Designing a minibinder against a Sphingomonas LytTR family regulator

The target is a LytTR family transcriptional regulator from an unclassified Sphingomonas, possibly a single domain of it.

Target sequence: MSGFSQSDSIWVHAHGRYRRVSCGDLDWIEAERDYVRLHTPGGSFLHHETMASIEARIGATAFRRVHRSAIVRWDRASEVRRNPDGALTVITGGGAEVRVGRSYARGLLDELASRAPFAA

Starting binder, the first parent: SEIEELVKKLNKELKDVSVDYDDKDLELSVYFEEGGEPRMKYYDFYSPKDRKEFLEFIKEQEKKNPGKSLEIAKELSEKIKKKAEERLKELLNQ

Backbone model:
């Protein structure tokens, strides 16, 4: 067994069938109680897994948890917007607007600051 | 806690809708169905806009299923709002 392998796909069981959803197609992941919703350009799929479990499985290279109930495809996110109330919103590559949980905002801002030039 | 008790009461009053509370971020998550599909909305209680939108959502649910859900939601909203105000005061004081 390869020690560096992370899941490249997720097997979703629905309607009596198994469907493979490629991680390369994921735009963002949304928690819905006991399961997650996988958002892709082709539609969304309900999948029975916890946010913590799926976060660990897909890794942090291309994905980032931005809310207790949301993981986004971070390497394709197009914008992080600061709302008038001070909260942040991530615009995904697919155009979804995903709210950043306040406890997640500090880490996101720190990462953005490390990647952007400082103004004097 | 009083907030968690109110969330339980609200959940008993709502039909086909449930509410979950996150004390870390002072946030309510609302789970419902729209067009046969599961949906979720988040309401940030540091935000006056989100507090208003939460009450508007519950008001719409109460129109469909009359009861005490809006009364409970108003009390819940005020308690979470006050907790948000207290945390902001603590940050200003250290």
């Amino acid at each position: 067994m390869s020690g560096f392998s992370q899941s490249d796909s997720i097997w979703v069981h629905a309607h009596g069938r198994y469907r493979r959803v490629s991680c390369g197609d994921l735009d963002w992941i949304e928690a819905e109680r006991d399961y997650v919703r996988l958002h892709t350009p082709g539609g969304s799929f309900l999948h029975h897994e916890t946010m913590a479990s799926i976060e660990a499985r897909i890794g942090a290279t291309a994905f980032r948890r931005v809310h207790r109930s949301a993981i986004v495809r971070w390497d394709r996110a197009s914008e992080v917007r600061r709302n008038p109330d001070g909260a942040l919103t991530v615009i995904t590559g697919g155009g979804a607007e995903v709210r950043v949980g306040r406890s997640y905002a500090r880490g996101l801002l720190d990462e953005l600051a490390s990647r952007a030039p400082f103004a004097a | 806690s009083e907030i968690e008790e109110l969330v339980k009461k609200l959940n008993k009053e709502l039909k086909d809708v449930s509410v979950d509370y996150d004390d870390k971020d002072l946030e309510l998550s609302v789970y419902f169905e729209e067009g046969g599909e599961p949906r979720m909305k988040y309401y940030d209680f540091y935000s006056p806009k989100d507090r208003k939108e939460f009450l508007e959502f519950i008001k719409e649910q109460e129109k469909k299923n009359p009861g005490k859900s809006l009364e409970i939601a108003k009390e819940l909203s005020e308690k979470i709002k006050k907790k948000a105000e207290e945390r902001l005061k603590e940050l200003l004081n250290q």

Every structure and binding outcome here is a prediction, with no experimental measurement behind it.

1. Problem: What does mutating serine 29 to aspartate, on the binder's second strand, do? Solution: Predicted binding is about unchanged, and the parent stays. Ser29 hydrogen-bonds to target Arg68, whereas Asp29 forms a salt bridge with it and a hydrogen bond to target Ser69. The cost of stripping water from a carboxylate may cancel the gain.

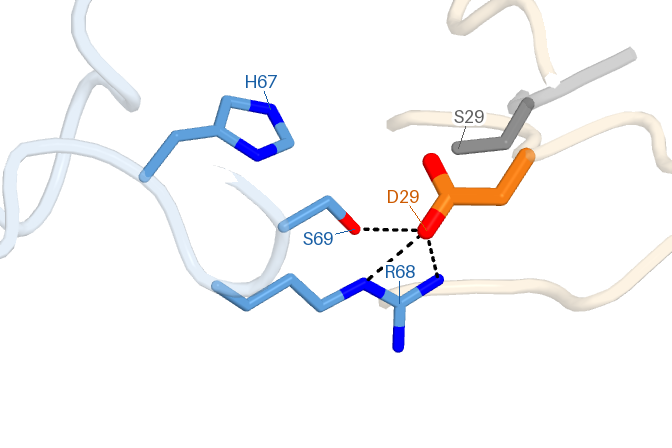
Serine 29 to aspartate near target His67, Arg68 and Ser69, with the old side chain gray, the new one orange and target residues blue. These views use one predicted model apiece and draw its polar contacts as dashes; the text goes by what most predictions agree on, which may be fewer bonds.

2. Problem: How does proline 38 to leucine, on the third strand, fare? Solution: The candidate is a poorer predicted binder and is dropped. Pro38 rests against target Leu46, but with leucine the binder cannot be placed reliably. Proline's compact ring or its restraint on the backbone may matter here.

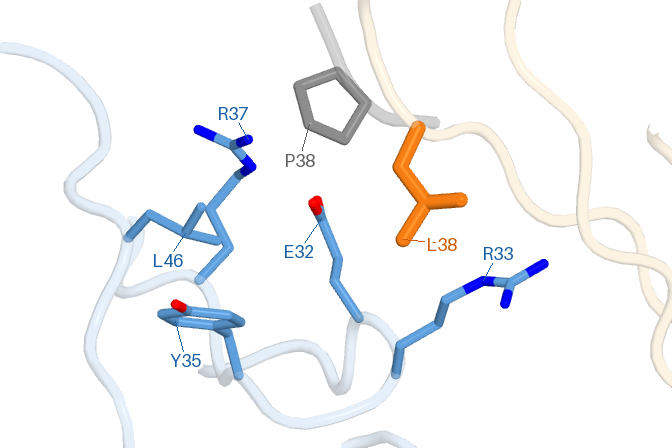
Proline 38 to leucine, with target Tyr35, Arg37 and Leu46.

3. Problem: What follows from aspartate 50 to asparagine, in the binder's second helix? Solution: The mutation is predicted to impair binding, so the parent stays. Asp50 forms a salt bridge with target Arg99, and the candidate's docking is uncertain. Asparagine is similar in size but neutral, which suggests that the charge is useful.

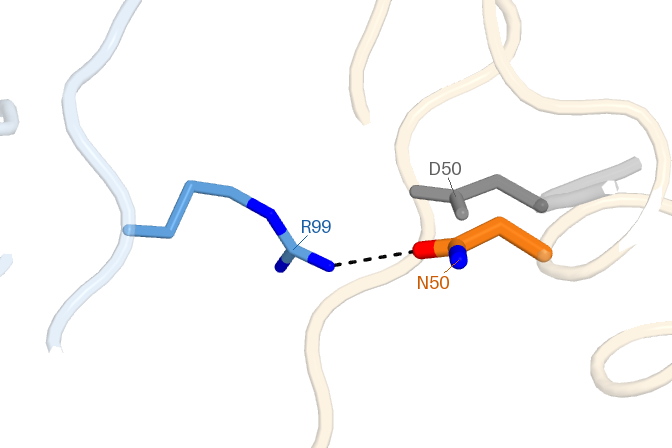
Aspartate 50 to asparagine beside target Arg99.

4. Problem: What happens with glutamate 27 to glutamine and serine 29 to glutamine on the second strand, plus aspartate 44 to arginine on the third? Solution: By the model, this candidate is far less likely to bind, and it is discarded. In the parent, Glu27 and Ser29 hydrogen-bond to target His67 and Arg68 respectively, and Asp44 pairs with target Arg102. No dependable complex emerges afterward. Repulsion between arginines is plausible, but no mutation is isolated.

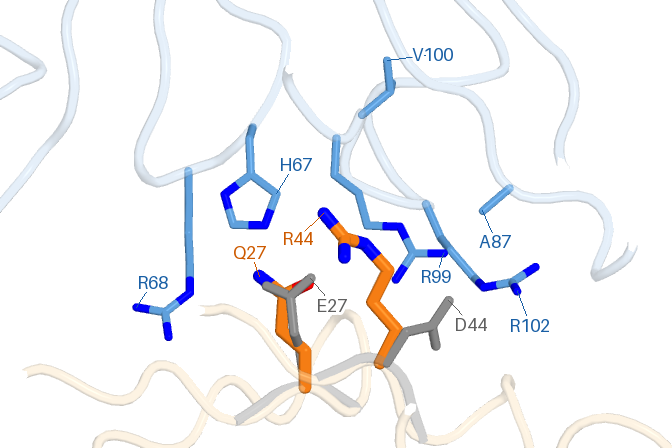
Aspartate 44 to arginine and glutamate 27 to glutamine, laid onto the parent's pose, near target His67, Arg68, Arg99 and Arg102.

5. Problem: How do aspartate 20 to tyrosine, glutamate 27 to threonine, tyrosine 42 to glutamine and aspartate 50 to tryptophan fare together? Solution: They give a poorer predicted binder and are not kept. The parent's Asp20 and Asp50 pair with target Arg68 and Arg99, while its Glu27 and Tyr42 lie against target His67. The new contacts are uncertain, though removing acids from beside a basic surface may contribute.

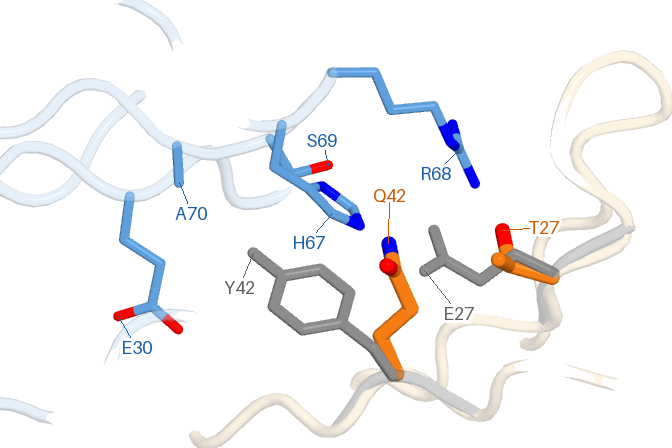
Tyrosine 42 to glutamine and glutamate 27 to threonine, laid onto the parent's pose, near target His67, Arg68 and Ser69.

6. Problem: What about serine 18 to threonine, aspartate 20 to glutamate, lysine 24 to aspartate and arginine 39 to glutamate? Solution: The set is predicted to impair binding, and the parent stands. On its first strand, Ser18 hydrogen-bonds to target Arg33 and Asp20 pairs with target Arg68. Its Lys24 touches target Ser103, and its Arg39 sits near the like-charged target Arg37. The candidate has no trustworthy placement, so the cause remains open.

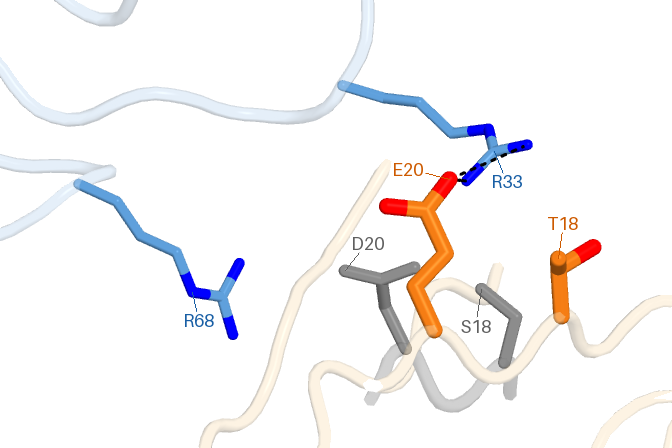
Serine 18 to threonine and aspartate 20 to glutamate, with target Arg33 and Arg68.

7. Problem: What does aspartate 44 to serine do alone? Solution: The model makes binding less likely, so aspartate stays. Binder Asp44 lies near the like-charged target Asp85 but forms a salt bridge with target Arg102. With serine the binding arrangement is unclear, suggesting that the attraction outweighs the repulsion.

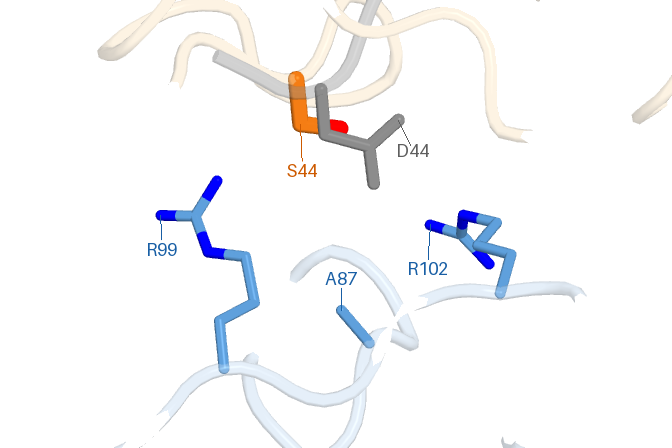
Aspartate 44 to serine near target Ala87, Arg99 and Arg102.

8. Problem: How does tyrosine 42 to aspartate, on the third strand, fare? Solution: The candidate is a better predicted binder and becomes the parent. Tyr42 lies against target His67 and Ser69, and Asp42 retains only the His67 contact. The contacts do not explain the gain, although a small acid may suit this arginine-rich surface.

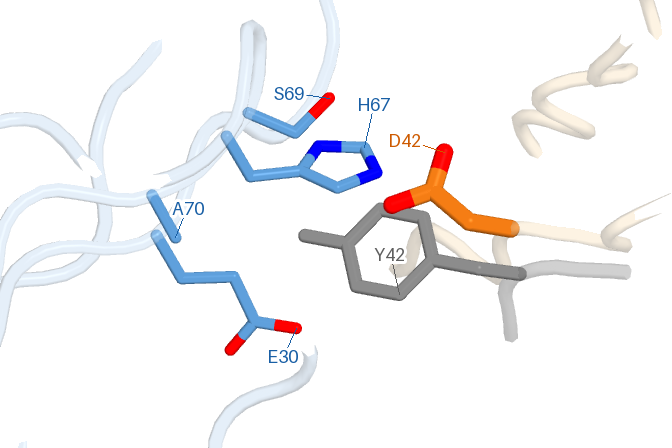
Tyrosine 42 to aspartate among target Glu30, His67, Ser69 and Ala70.

9. Problem: What comes of serine 18 to glutamate, aspartate 25 to glutamate, tyrosine 31 to glutamine and methionine 40 to glutamine? Solution: Together they are predicted to improve binding, and all carry forward. Position 18 loses its hydrogen bond to target Arg33, while position 31 still touches that residue. Binder Glu25 keeps the loop's hydrogen bonds to target Arg102 and Ser103. On the third strand, Met40 only leans on target Glu32, whereas Gln40 fits against target Ala31 and Glu32, makes a backbone hydrogen bond with Glu32, and hydrogen-bonds to the target's Ser69 and Arg33 backbone. Binder Glu27 and Asp42 also gain salt bridges to target Arg68. The credit belongs to the set.

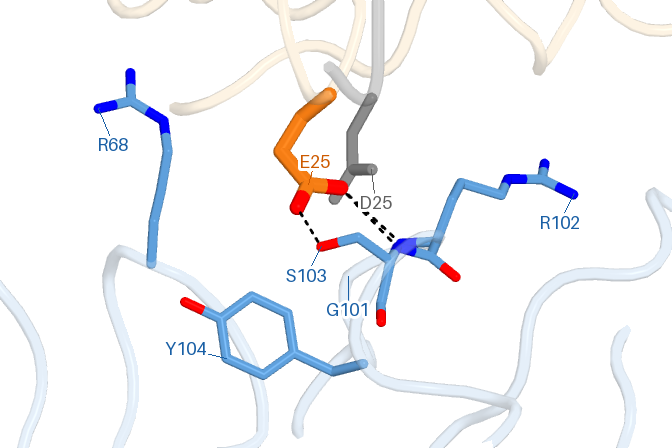
Aspartate 25 to glutamate beside target Gly101, Arg102, Ser103 and Tyr104.

10. Problem: What is the effect of phenylalanine 32 to glutamate, on the binder's second strand? Solution: A poorer predicted binder results, and the parent stays. Both side chains merely graze target Arg33, so the contacts offer no explanation. Phenylalanine may instead support the binder's own fold.

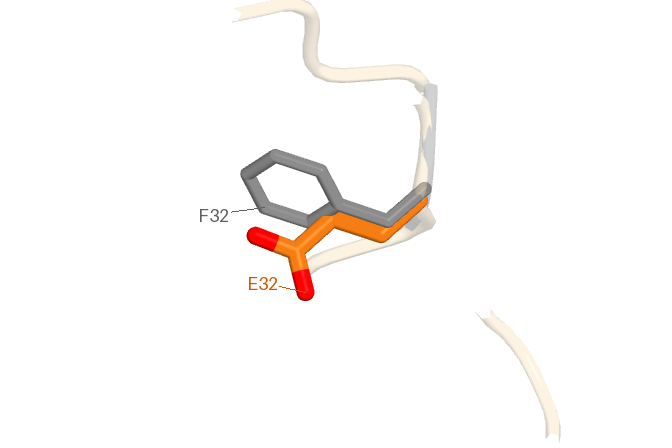
Phenylalanine 32 to glutamate, with no target residue close enough to draw.

11. Problem: What happens on reverting glutamine 31 to tyrosine? Solution: Binding becomes more likely by the model, making this the new parent. Either residue lies against target Arg33, but an aromatic ring may offer arginine's flat charged group a better surface. Binder Glu18 gains a salt bridge to that arginine, while binder Pro38 loses contact with it. A favorable set can thus hide a mutation worth undoing.

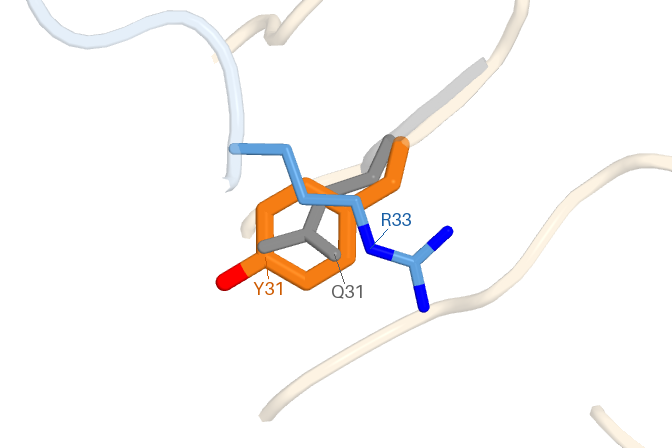
Glutamine 31 to tyrosine beside target Arg33.

12. Problem: How do aspartate 20 to glutamate, glutamate 25 to aspartate and, in the binder's third helix, serine 69 to threonine fare? Solution: They make a better predicted binder and are all kept. Binder positions 20 and 69 have no lasting target contact before or after. Asp25 preserves the loop's hydrogen bonds and adds packing against target Arg102, while binder Lys24 and Ser47 settle against target Ser103 and Asp85. The shorter acid may draw the loop closer, but it is not tested alone.

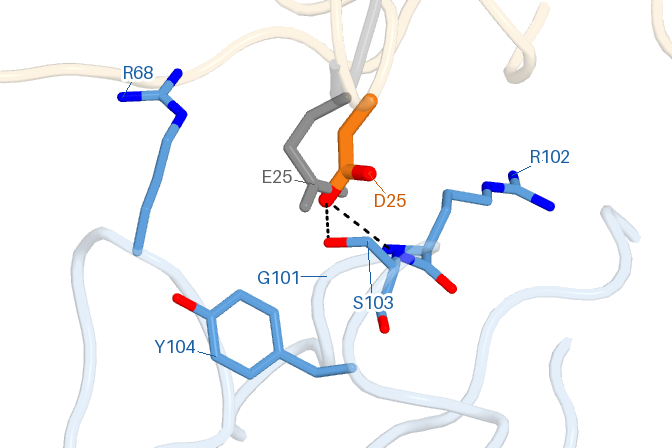
Glutamate 25 to aspartate near target Arg68, Arg102 and Ser103.

13. Problem: What does glutamine 40 to asparagine do? Solution: It is predicted to impair binding greatly and is dropped. Asn40 only brushes the target around Ala31, Glu32 and Ser69, without glutamine's hydrogen bonds. Binder Glu27, Glu37 and Pro38 lose contacts too. The shorter amide probably cannot reach its partners.

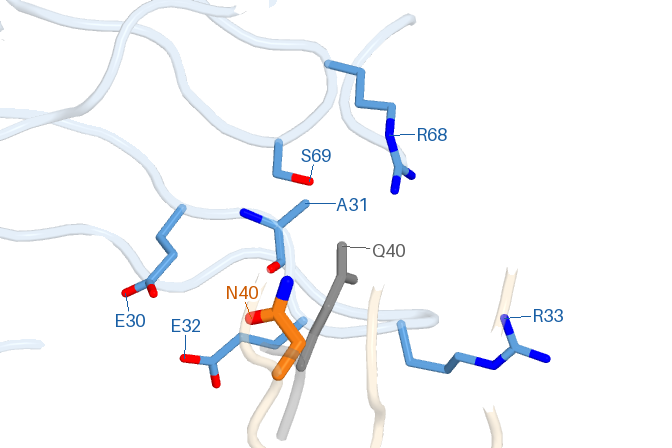
Glutamine 40 to asparagine among target Ala31, Glu32, Arg33 and Ser69.

14. Problem: And tyrosine 31 to phenylalanine? Solution: The candidate is about as likely to bind by the model, so tyrosine stays. Both rings rest on target Arg33, which suggests that the ring matters and the hydroxyl adds little.

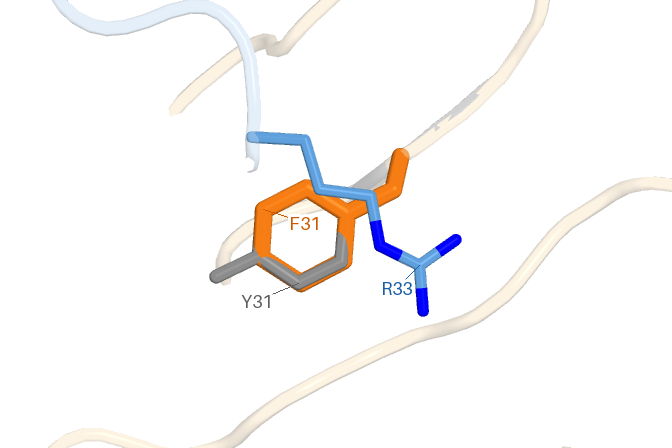
Tyrosine 31 to phenylalanine beside target Arg33.

15. Problem: What happens on reverting glutamine 40 to methionine? Solution: The candidate is a far poorer predicted binder, and the parent stands. Met40 touches target Glu32 but makes none of glutamine's hydrogen bonds. Binder Glu20 replaces Glu27 as a salt-bridge partner of target Arg68, and binder Pro38 leaves target Tyr35. Length without a polar tip appears insufficient.

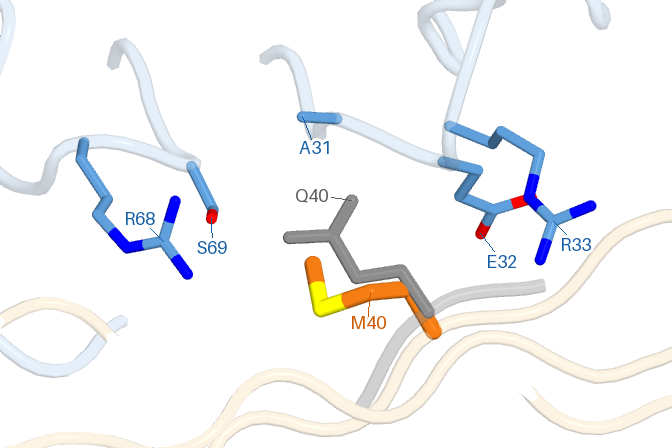
Glutamine 40 to methionine near target Ala31, Glu32, Arg33 and Ser69.

16. Problem: How does arginine 39 to isoleucine, on the third strand, fare? Solution: The model finds it less likely to bind, so arginine stays. Although close to target Arg37, binder Arg39 forms a salt bridge with target Glu32, which Ile39 hardly reaches. Binder Glu37 also slips off target Leu46. The bridge seems worth the nearby repulsion.

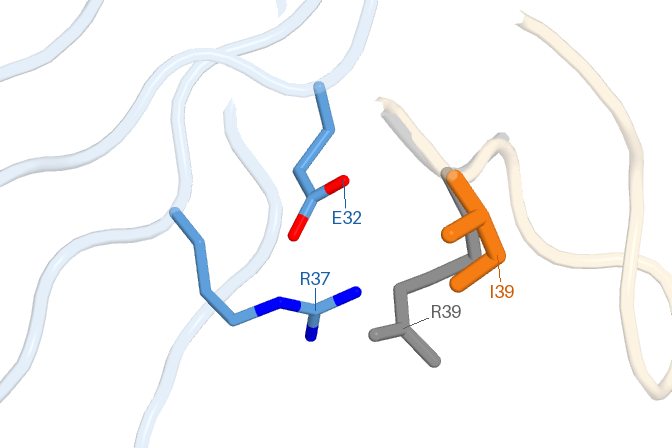
Arginine 39 to isoleucine, with target Glu32 and Arg37.

17. Problem: What comes of glutamate 18 to serine, proline 38 to lysine, glutamine 40 to serine and glutamate 90 to lysine? Solution: They are predicted to impair binding severely and are discarded. Ser18 trades a salt bridge with target Arg33 for a hydrogen bond, Lys38 loses proline's fit against target Tyr35 and Leu46, and Ser40 only skims target Glu30. Position 90 makes no steady contact either way. Binder Glu27 and Asp42 lose their bridges to target Arg68. The result agrees with earlier candidates at positions 38 and 40, but the blame cannot be divided.

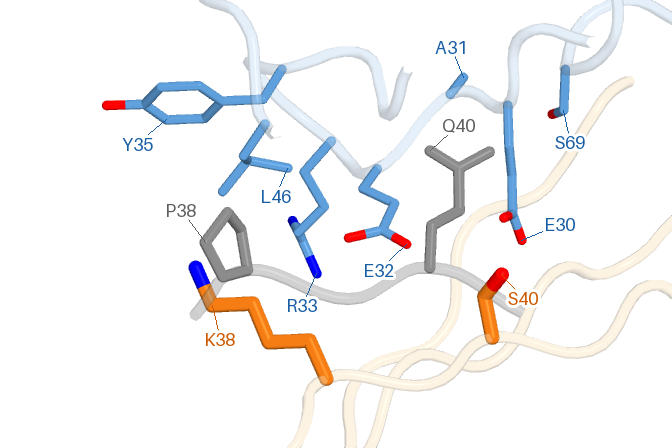
Glutamine 40 to serine and proline 38 to lysine near target Glu30, Glu32, Tyr35 and Leu46.

18. Problem: What about tyrosine 31 to glutamine, aspartate 42 to tryptophan, aspartate 44 to isoleucine and serine 47 to histidine? Solution: This is a much poorer predicted binder, so the parent stays. The parent's Tyr31 rests on target Arg33, its Asp42 pairs with target Arg68, its Asp44 pairs with target Arg99 and Arg102, and its Ser47 hydrogen-bonds to target Asp85. The candidate cannot be docked with any certainty. Replacing acids with bulky nonpolar residues may contribute, though no mutation is isolated.

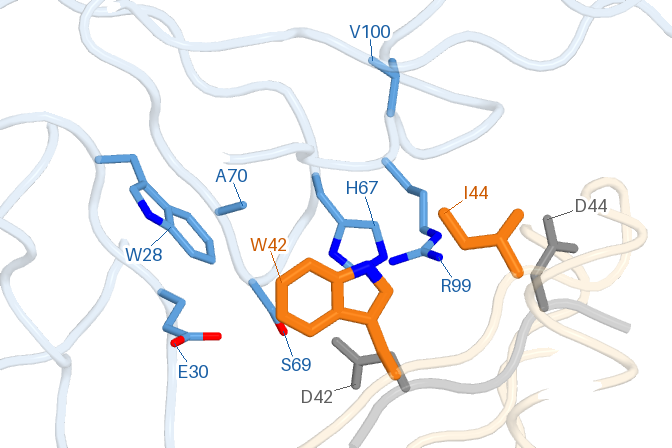
Aspartate 42 to tryptophan and aspartate 44 to isoleucine near target His67, Ser69 and Arg99.

The best design overall is candidate 12, a far better predicted binder than the start, with a confidently modelled interface.

Final sequence: SEIEELVKKLNKELKDVEVEYDDKDLELSVYFEEGGEPRQKDYDFYSPKDRKEFLEFIKEQEKKNPGKTLEIAKELSEKIKKKAEERLKELLNQ

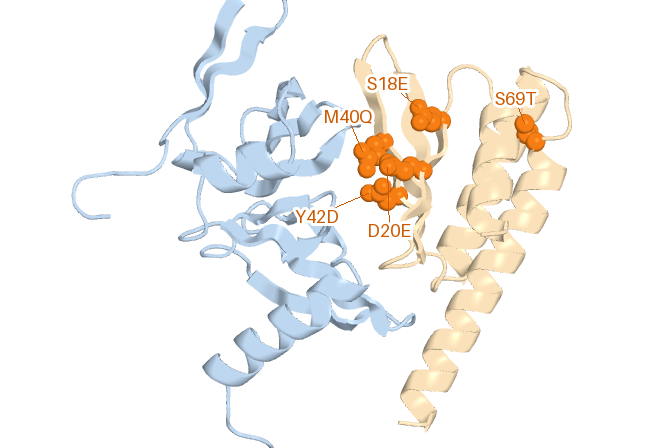
The final complex, with the target pale blue, the binder pale orange and side chains that differ from the start as orange spheres.

The predictions favor a binder whose strands present acids to the target's arginines: Glu18 to target Arg33; Asp22, Glu27 and Asp42 to target Arg68; and Asp44 to target Arg99 and Arg102. In the binder's loops, Asp25 hydrogen-bonds to the backbone of target Arg102 and Ser103, and Ser47 meets target Asp85.

The sharpest predicted preference is for glutamine at binder position 40, apparently for its combination of reach and hydrogen bonding. The model also favors an aromatic ring at 31 against target Arg33, proline at 38 against target Tyr35 and Leu46, and arginine at 39 opposite target Glu32. It disfavors a shorter or nonpolar residue at 40 and, in the starting design, removing the charge at 44 or 50. Extra acid is not enough in itself, since it leaves predicted binding about unchanged at position 29 and impairs it at 32.